The target was 8-oxo-dGTP diphosphatase.

Target sequence: MQRIANLLVIQDGKVLLLKKPRRGWYVAPGGKMEAGESVYSAAFREFTEETGATPLEPHLKGIYTMVIRDEANTRTLDEWMLYTFAARGLEGVPFEENREGKLEWHDVSELDTLPMAEGDRMNLKFAAGSPGTQYGTFTYTEEFRLLGADLQQSEERVGP

Starting minibinder sequence: GPVTIADLRAALEEVLANRDDNALFEASLRRLAALVDRFMDQLEASGEPPSDEDRRARDRYKSARFDLMREPTI

Folding the sequences together gives this model.
Amino acid sequence: MQRIANLLVIQDGKVLLLKKPRRGWYVAPGGKMEAGESVYSAAFREFTEETGATPLEPHLKGIYTMVIRDEANTRTLDEWMLYTFAARGLEGVPFEENREGKLEWHDVSELDTLPMAEGDRMNLKFAAGSPGTQYGTFTYTEEFRLLGADLQQSEERVGP
Amino acid sequence: GPVTIADLRAALEEVLANRDDNALFEASLRRLAALVDRFMDQLEASGEPPSDEDRRARDRYKSARFDLMREPTI
Repeated sequence: MQRIANLLVIQDGKVLLLKKPRRGWYVAPGGKMEAGESVYSAAFREFTEETGATPLEPHLKGIYTMVIRDEANTRTLDEWMLYTFAARGLEGVPFEENREGKLEWHDVSELDTLPMAEGDRMNLKFAAGSPGTQYGTFTYTEEFRLLGADLQQSEERVGP
Repeated sequence: GPVTIADLRAALEEVLANRDDNALFEASLRRLAALVDRFMDQLEASGEPPSDEDRRARDRYKSARFDLMREPTI
């Protein structure tokens, strides 16, 4: 099973996103976890490789099972894990683009409308705006039409 | 006829050759996906464990198909 980690930086009311060329969809910077790597290290490494900038104190916001179903919705074709991190700021100046696409700062409110997979919209909105940790399963067709989302959350316990 | 490893290789090469044309890319990816599905069904229908060569091809081309499918979201 593949394990994917991404990282949403929120700074000055904006988020740093990557616009992918094929469908024009926006994603948080990220990629595949390497063998023996922690999901934290994967998120940090992928972010720094793709942006050239260093995220400040990233923390886990979500853990998701991603499921692809066939057209008839009778059988699971693929599953992977997605781990979403957030950071409040970065150091350095991000690239304008990389091999993966264009890096753009967008107002946090634009997460409501930017082109993206609908499960990613739910996940990134939570990462940008909600306390605690989100968990769930996003189920899609092969074309990334969302068939369903089964989501849970826990809030961070605040000590005395 | 039966799907061969050469068929899978040619289909993947076609997808990669179409990187700069989204319509051709998606059409060729659907063709690769169909060939991978048929290859897997063919191995399952035999009732015997696949050869090492067929198992490696199944794993390679199944992985490549889904990596290309996920690309807009990763």

Every structure and every verdict on binding here came from a prediction, not a measurement.

## Step 1: I74→K

The I74→K variant was predicted to bind far worse than the starting design, which remained the working design. At the binder's tip, isoleucine had rested against target I4, with a backbone hydrogen bond to target K20. Lysine traded a compact, greasy side chain for a long, charged one, and no reliable bound structure emerged.

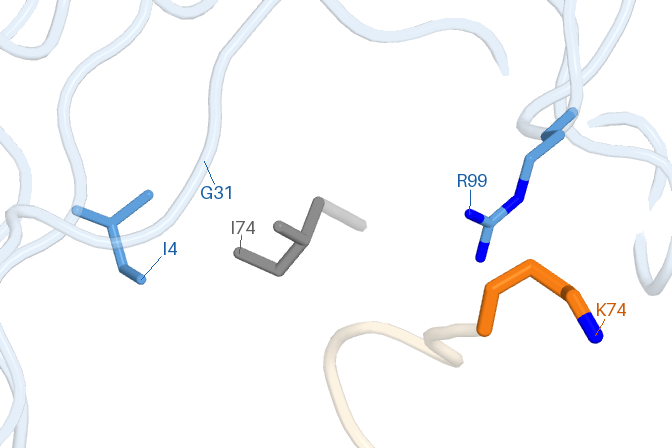
I74→K laid onto the earlier pose, with the old side chain gray, the new one orange, and target I4, G31 and R99 blue. These views use one predicted model apiece and draw its polar contacts as dashes; the discussion ignores those that don't recur across predictions.

## Step 2: R19→P and I74→V

With R19→P and I74→V, the binder was modelled to associate less readily than the working design. Binder R19, in a loop, had made a backbone hydrogen bond to target R22, while valine shortened the tip that met target I4. The variant could not be placed with confidence, and both edits were dropped.

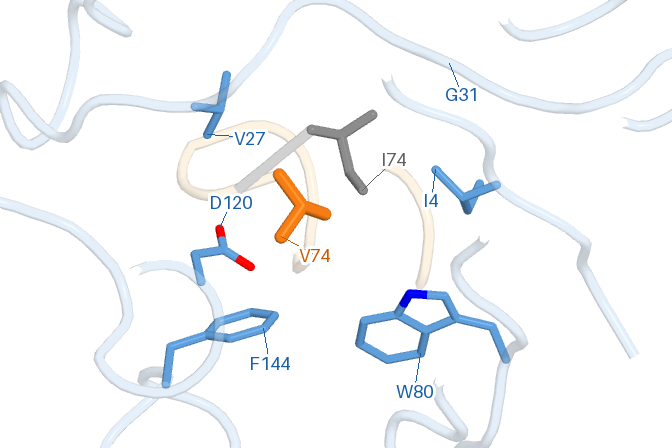
I74→V among target I4, V27, W80 and F144.

## Step 3: P72→L

In terms of predicted binding, P72→L was an improvement, and it entered the working design. Proline, in the binder's third helix, had touched target R23, whereas leucine lay against both R22 and R23. Arginine has a hydrocarbon stem beneath its charge, which probably suited the larger side chain. The binder also shifted, gaining a salt bridge from its D41 to target R75 while its F66 left target L77 and D78.

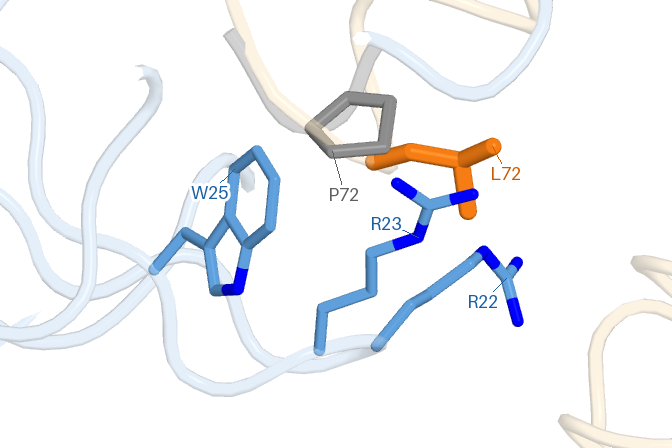
P72→L beside target R22, R23 and W25.

## Step 4: I74→Y

The binder carrying I74→Y underperformed the working design in predicted binding. Isoleucine by now only grazed the target, while tyrosine met target K20, V27, A117 and F144 and hydrogen-bonded to D120. Losses elsewhere may have outweighed this, including the salt bridge from binder E26 to target R23 and the contact of binder F66 with target I4.

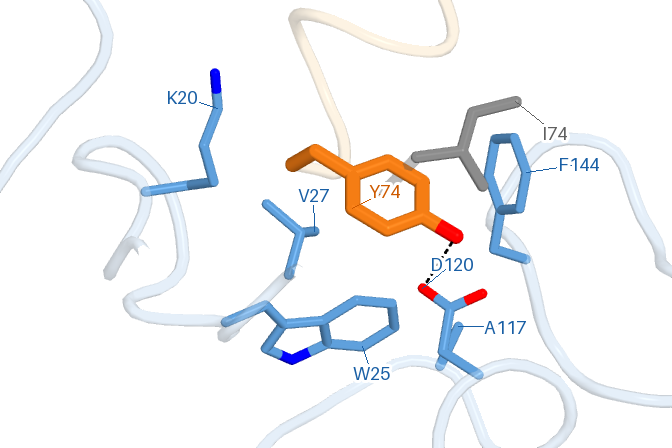
I74→Y near target K20, V27, A117, D120 and F144, with the old binder laid onto the new pose.

## Step 5: F25→Y

F25→Y made a far poorer binder than the working design, according to the prediction. Phenylalanine, in the binder's second helix, had leaned on target R22, but tyrosine kept no lasting contact. The only difference was a hydroxyl, which suggested little tolerance for extra length or polarity there.

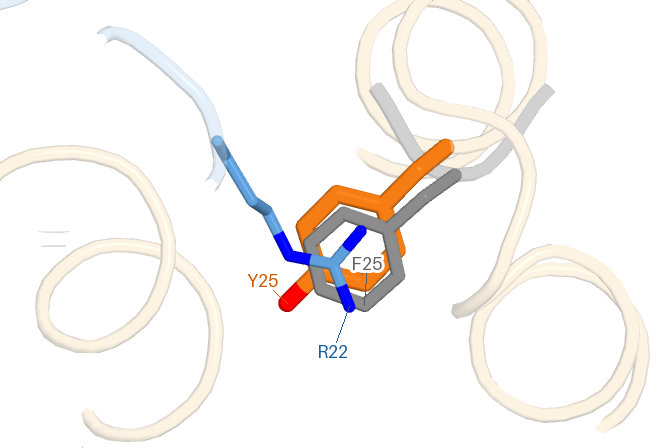
F25→Y next to target R22.

## Step 6: F25→A, F66→Q, E71→D and I74→V

Together, F25→A, F66→Q, E71→D and I74→V were expected to weaken binding severely. The binder lost the ring that met target R22 and the ring that covered target Q2, I4 and W80. Its acid bridging to target R22 was shortened, as was its tip. Lost aromatic packing was a plausible cause, but there was no dependable structure to check.

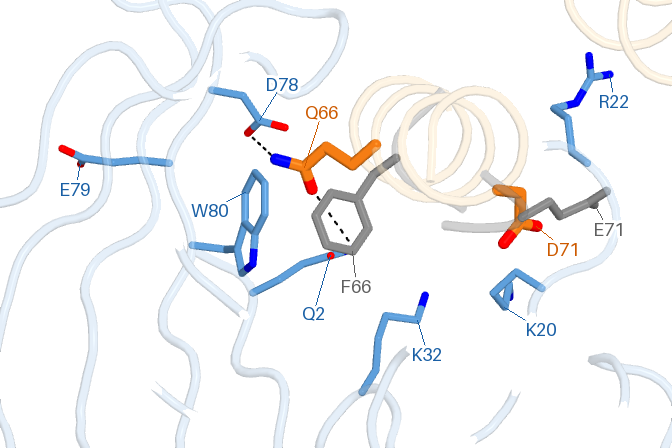
F66→Q and E71→D with target Q2, K20, R22 and W80.

## Step 7: F25→D, R65→K, F66→H and T73→E

For F25→D, R65→K, F66→H and T73→E, the computed result was a large loss in binding. Acids replaced the binder residues that had nestled against target R22, W25 and F144, and the partners of target E142 and W80 changed too. The binder's placement was uncertain, and no single edit could be blamed.

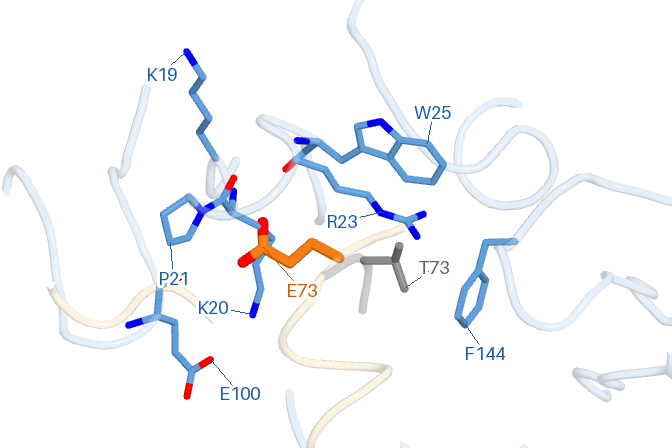
T73→E laid onto the earlier pose, near target R23, W25 and F144.

## Step 8: N22→E, E26→D, A33→V and L72→N

The variant with N22→E, E26→D, A33→V and L72→N was predicted to associate less readily than the working design. Binder position 22 gave up its hydrogen bonds to target R22, and positions 26 and 72 both let go of target R23. Valine gained contact with target E142, and binder T73 hydrogen-bonded to target R23, but these apparently did not compensate.

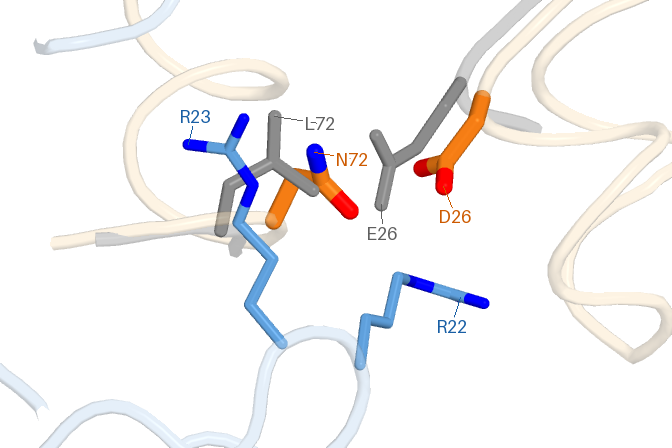
L72→N and E26→D beside target R22 and R23.

## Step 9: N22→A, E26→D, L72→K and I74→P

For modelled binding, N22→A, E26→D, L72→K and I74→P were a setback. The binder shifted, with its new lysine bridging to target E46 and E50 and its aspartate to target R22. Meanwhile, alanine lost the hydrogen bonds to target R22, proline found no stable partner, and binder T73 left target F144. New salt bridges did not guarantee a better interface.

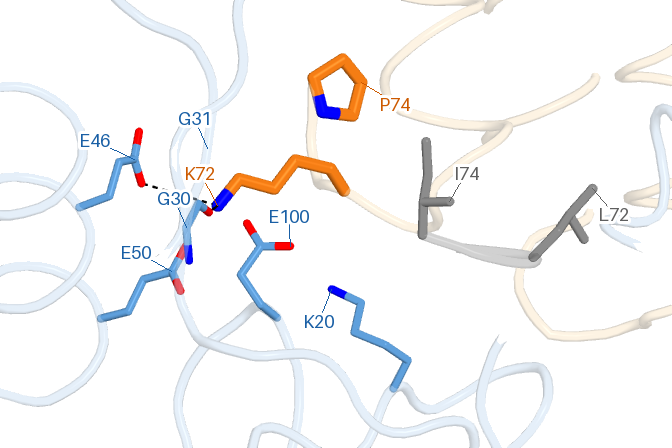
L72→K and I74→P with target G30, E46, E50 and E100, the old binder laid onto the new pose.

## Step 10: T73→Y

Carrying T73→Y, the binder fell short of the working design in predicted affinity. Threonine, at the end of the third helix, had sat against target W25 and F144, and tyrosine instead reached target R23, E143 and F144. The pose moved and binder F66 came off target Q2, I4 and W80, which may have been the cost of fitting the ring into this design.

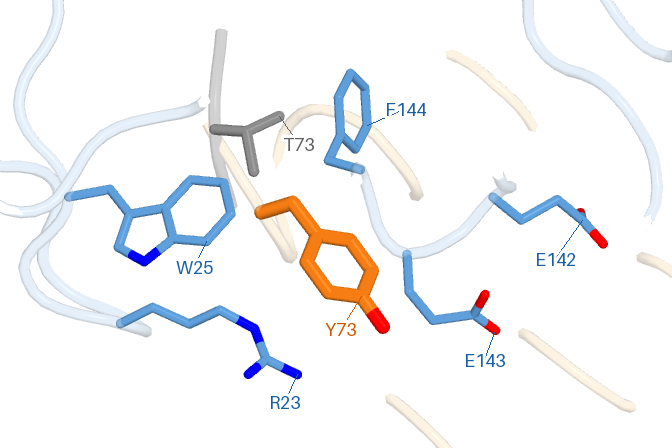
T73→Y among target R23, W25, E143 and F144.

## Step 11: S63→H

S63→H gave a much poorer predicted binder than the working design. Serine, in the third helix, had only brushed target Q2, and histidine held no steady contact. The harm seemed indirect: binder N22 lost its hydrogen bond to the backbone of target R22, and binder F66 lost target I4 while picking up D78.

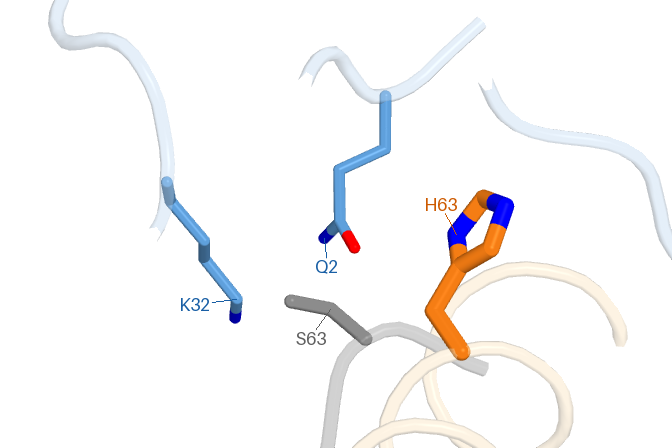
S63→H near target Q2 and K32.

## Step 12: A33→R and F66→H

A33→R with F66→H was expected to weaken binding. Arginine formed salt bridges from the second helix to target E142 and E143, although binder R30 lost its own bridge to the latter. Histidine kept target W80 and hydrogen-bonded to target D78, but gave up Q2 and I4. A smaller, polar ring may have suited that patch less well, though neither edit was tested alone.

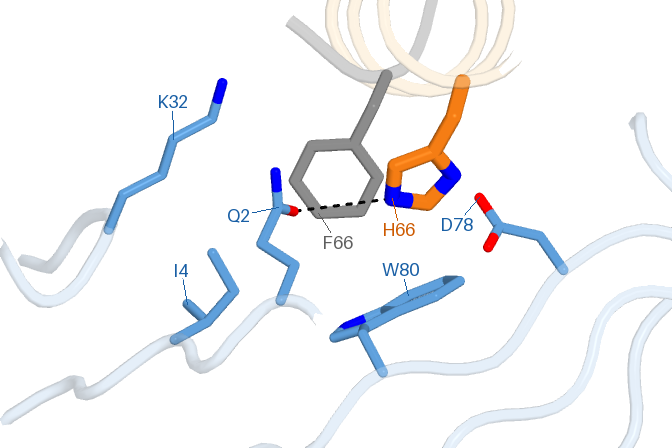
F66→H with target Q2, I4, D78 and W80.

## Step 13: E26→L, R70→L, E71→I and L72→V

Computed binding for E26→L, R70→L, E71→I and L72→V showed a heavy loss. The two leucines found target E143 and W80, but the salt bridges to target R22 and R23 vanished, as did a backbone hydrogen bond to target K20. Valine hardly reached target R23. As a group, these greasy replacements appeared to suit the charged surface poorly.

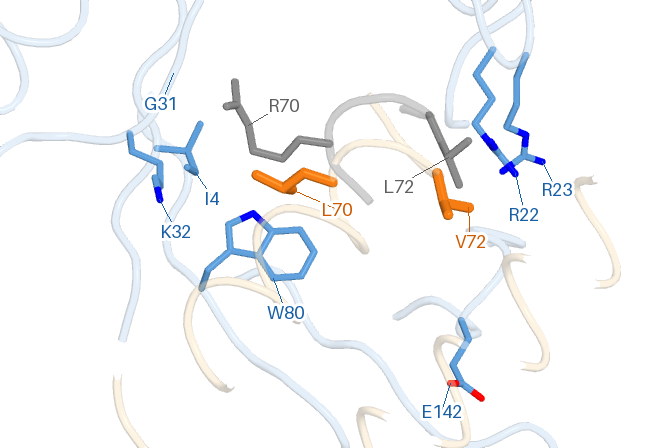
R70→L and L72→V with target R22, R23 and W80.

## Step 14: D37→F and E71→Y

With D37→F and E71→Y, the binder was modelled to engage the target less readily. Phenylalanine removed a negative charge near target E142 and touched target L77, while tyrosine stayed against target R22 without glutamate's salt bridge. In this setting, the lost attraction may have outweighed the relief from repulsion. The working design still carried only P72→L.

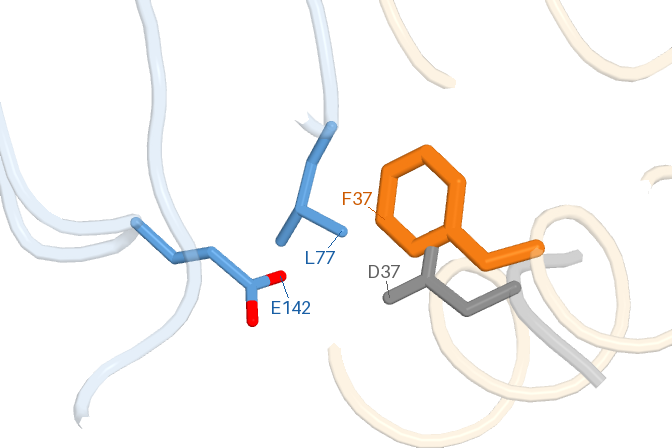
D37→F near target L77 and E142.

## Step 15: R19→P and A34→R

In predicted binding, R19→P with A34→R was an advance, and both joined the working design. Proline kept the backbone hydrogen bond to target R22 while removing a positive charge beside it. The new arginine, in the second helix, had no consistent partner. Elsewhere, binder M69 gained target I68 and binder L72 gained target F144. Reduced repulsion may have helped, but the credit belonged to the pair.

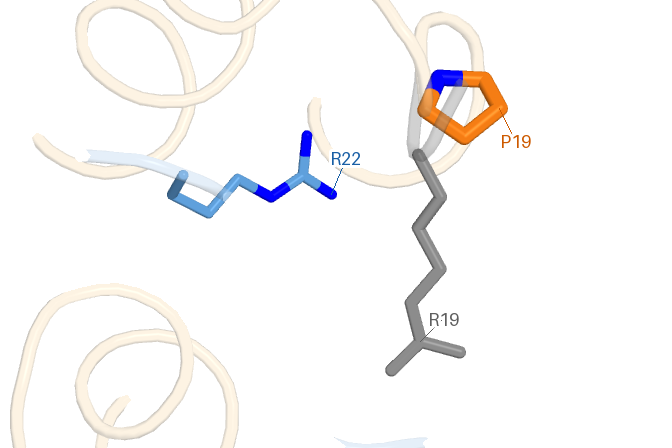
R19→P beside target R22.

## Step 16: R9→E

The binder carrying R9→E roughly matched the working design in predicted binding, and the edit was not kept. Neither side chain at this first-helix position engaged the target, which probably explained why reversing the charge mattered so little.

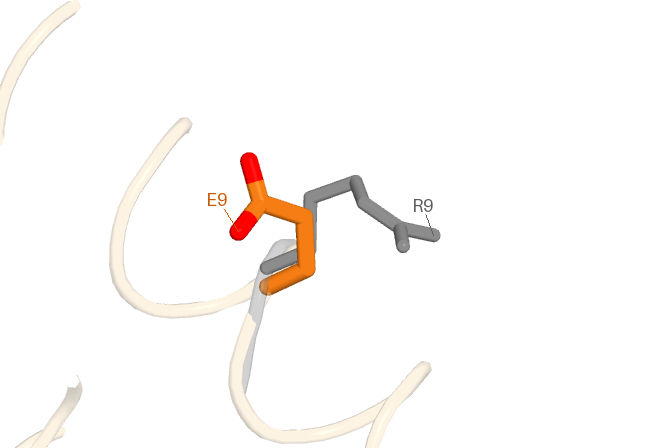
R9→E, with no target residue close enough to draw.

## Step 17: L29→F, E71→K, T73→Y and I74→K

L29→F, E71→K, T73→Y and I74→K made a better predicted binder, and all four were carried forward. In a shifted pose, binder K74 lay along target V27, A117 and F144 and formed a salt bridge with D120, a good use of lysine's greasy stem and charged end. Binder Y73 spread over target E142, E143 and F144, with a backbone hydrogen bond to target R23. Binder F29 only skimmed target E142, and position 71 lost its salt bridge to target R22.

T73→Y and I74→K had each been unfavorable alone. They may have needed one another, or the other edits now present, to settle into this arrangement.

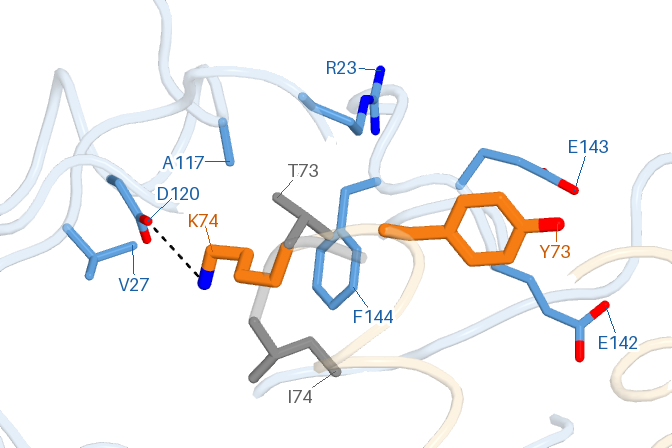
I74→K and T73→Y with target R23, V27, D120, E143 and F144, the old binder laid onto the new pose.

## Step 18: K62→R

K62→R was expected to weaken binding sharply and was discarded. Lysine, in the third helix, had scarcely reached target D78, whereas arginine formed a salt bridge with it. But binder F66 slid from target Q2, I4 and W80 onto L77 and D78, suggesting that the new bridge came at the expense of more valuable packing.

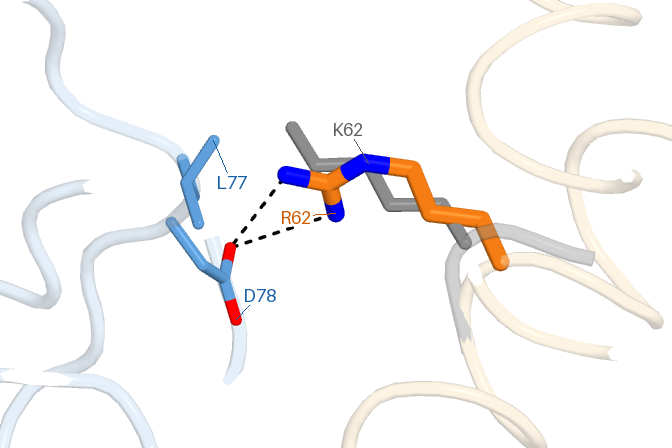
K62→R beside target L77 and D78.

## Step 19: P19→R

For P19→R, computed binding came out about level with the working design, so proline stayed. Both residues made the backbone hydrogen bond to target R22. At least in this background, the side chain seemed to matter little, another reason not to credit proline alone for step 15.

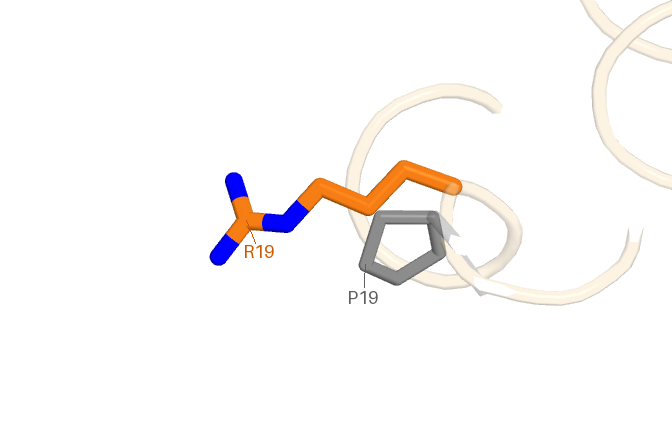
P19→R, with no target residue near enough to be drawn.

## What this target wants

The best design came from step 17 and was predicted to bind far better than the start. It carried R19→P, L29→F, A34→R, E71→K, P72→L, T73→Y and I74→K.

Final sequence: GPVTIADLRAALEEVLANPDDNALFEASFRRLARLVDRFMDQLEASGEPPSDEDRRARDRYKSARFDLMRKLYK

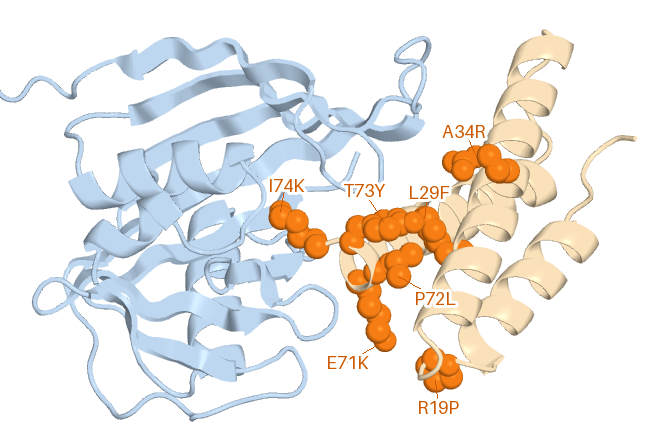
The final complex, with the target pale blue, the binder pale orange, and side chains that differ from the start as orange spheres.

The predictions favored an interface built on the binder's third helix and tip. Aromatic F66 covered target Q2, I4 and W80, while hydrophobic M69 met target I68, W80, E142 and F144. Leucine at binder position 72 was the only edit to help alone. Tyrosine at 73 and lysine at 74, reaching target F144 and D120, were favored only within a combination.

Around that core, the predictions favored phenylalanine at binder position 25 and a hydrogen-bonding asparagine at 22, both facing target R22. Complementary charges completed the interface: binder R30, R34 and R65 paired with the target's E142 and E143 patch, binder D41 with target R75, and binder D67 with target K32.

They disfavored replacing binder F25, putting histidine at 63, and swapping several charged contacts for greasy ones at once. Edits that drew binder F66 away from target I4 also repeatedly lowered predicted binding, even when they added a hydrogen bond or salt bridge of their own.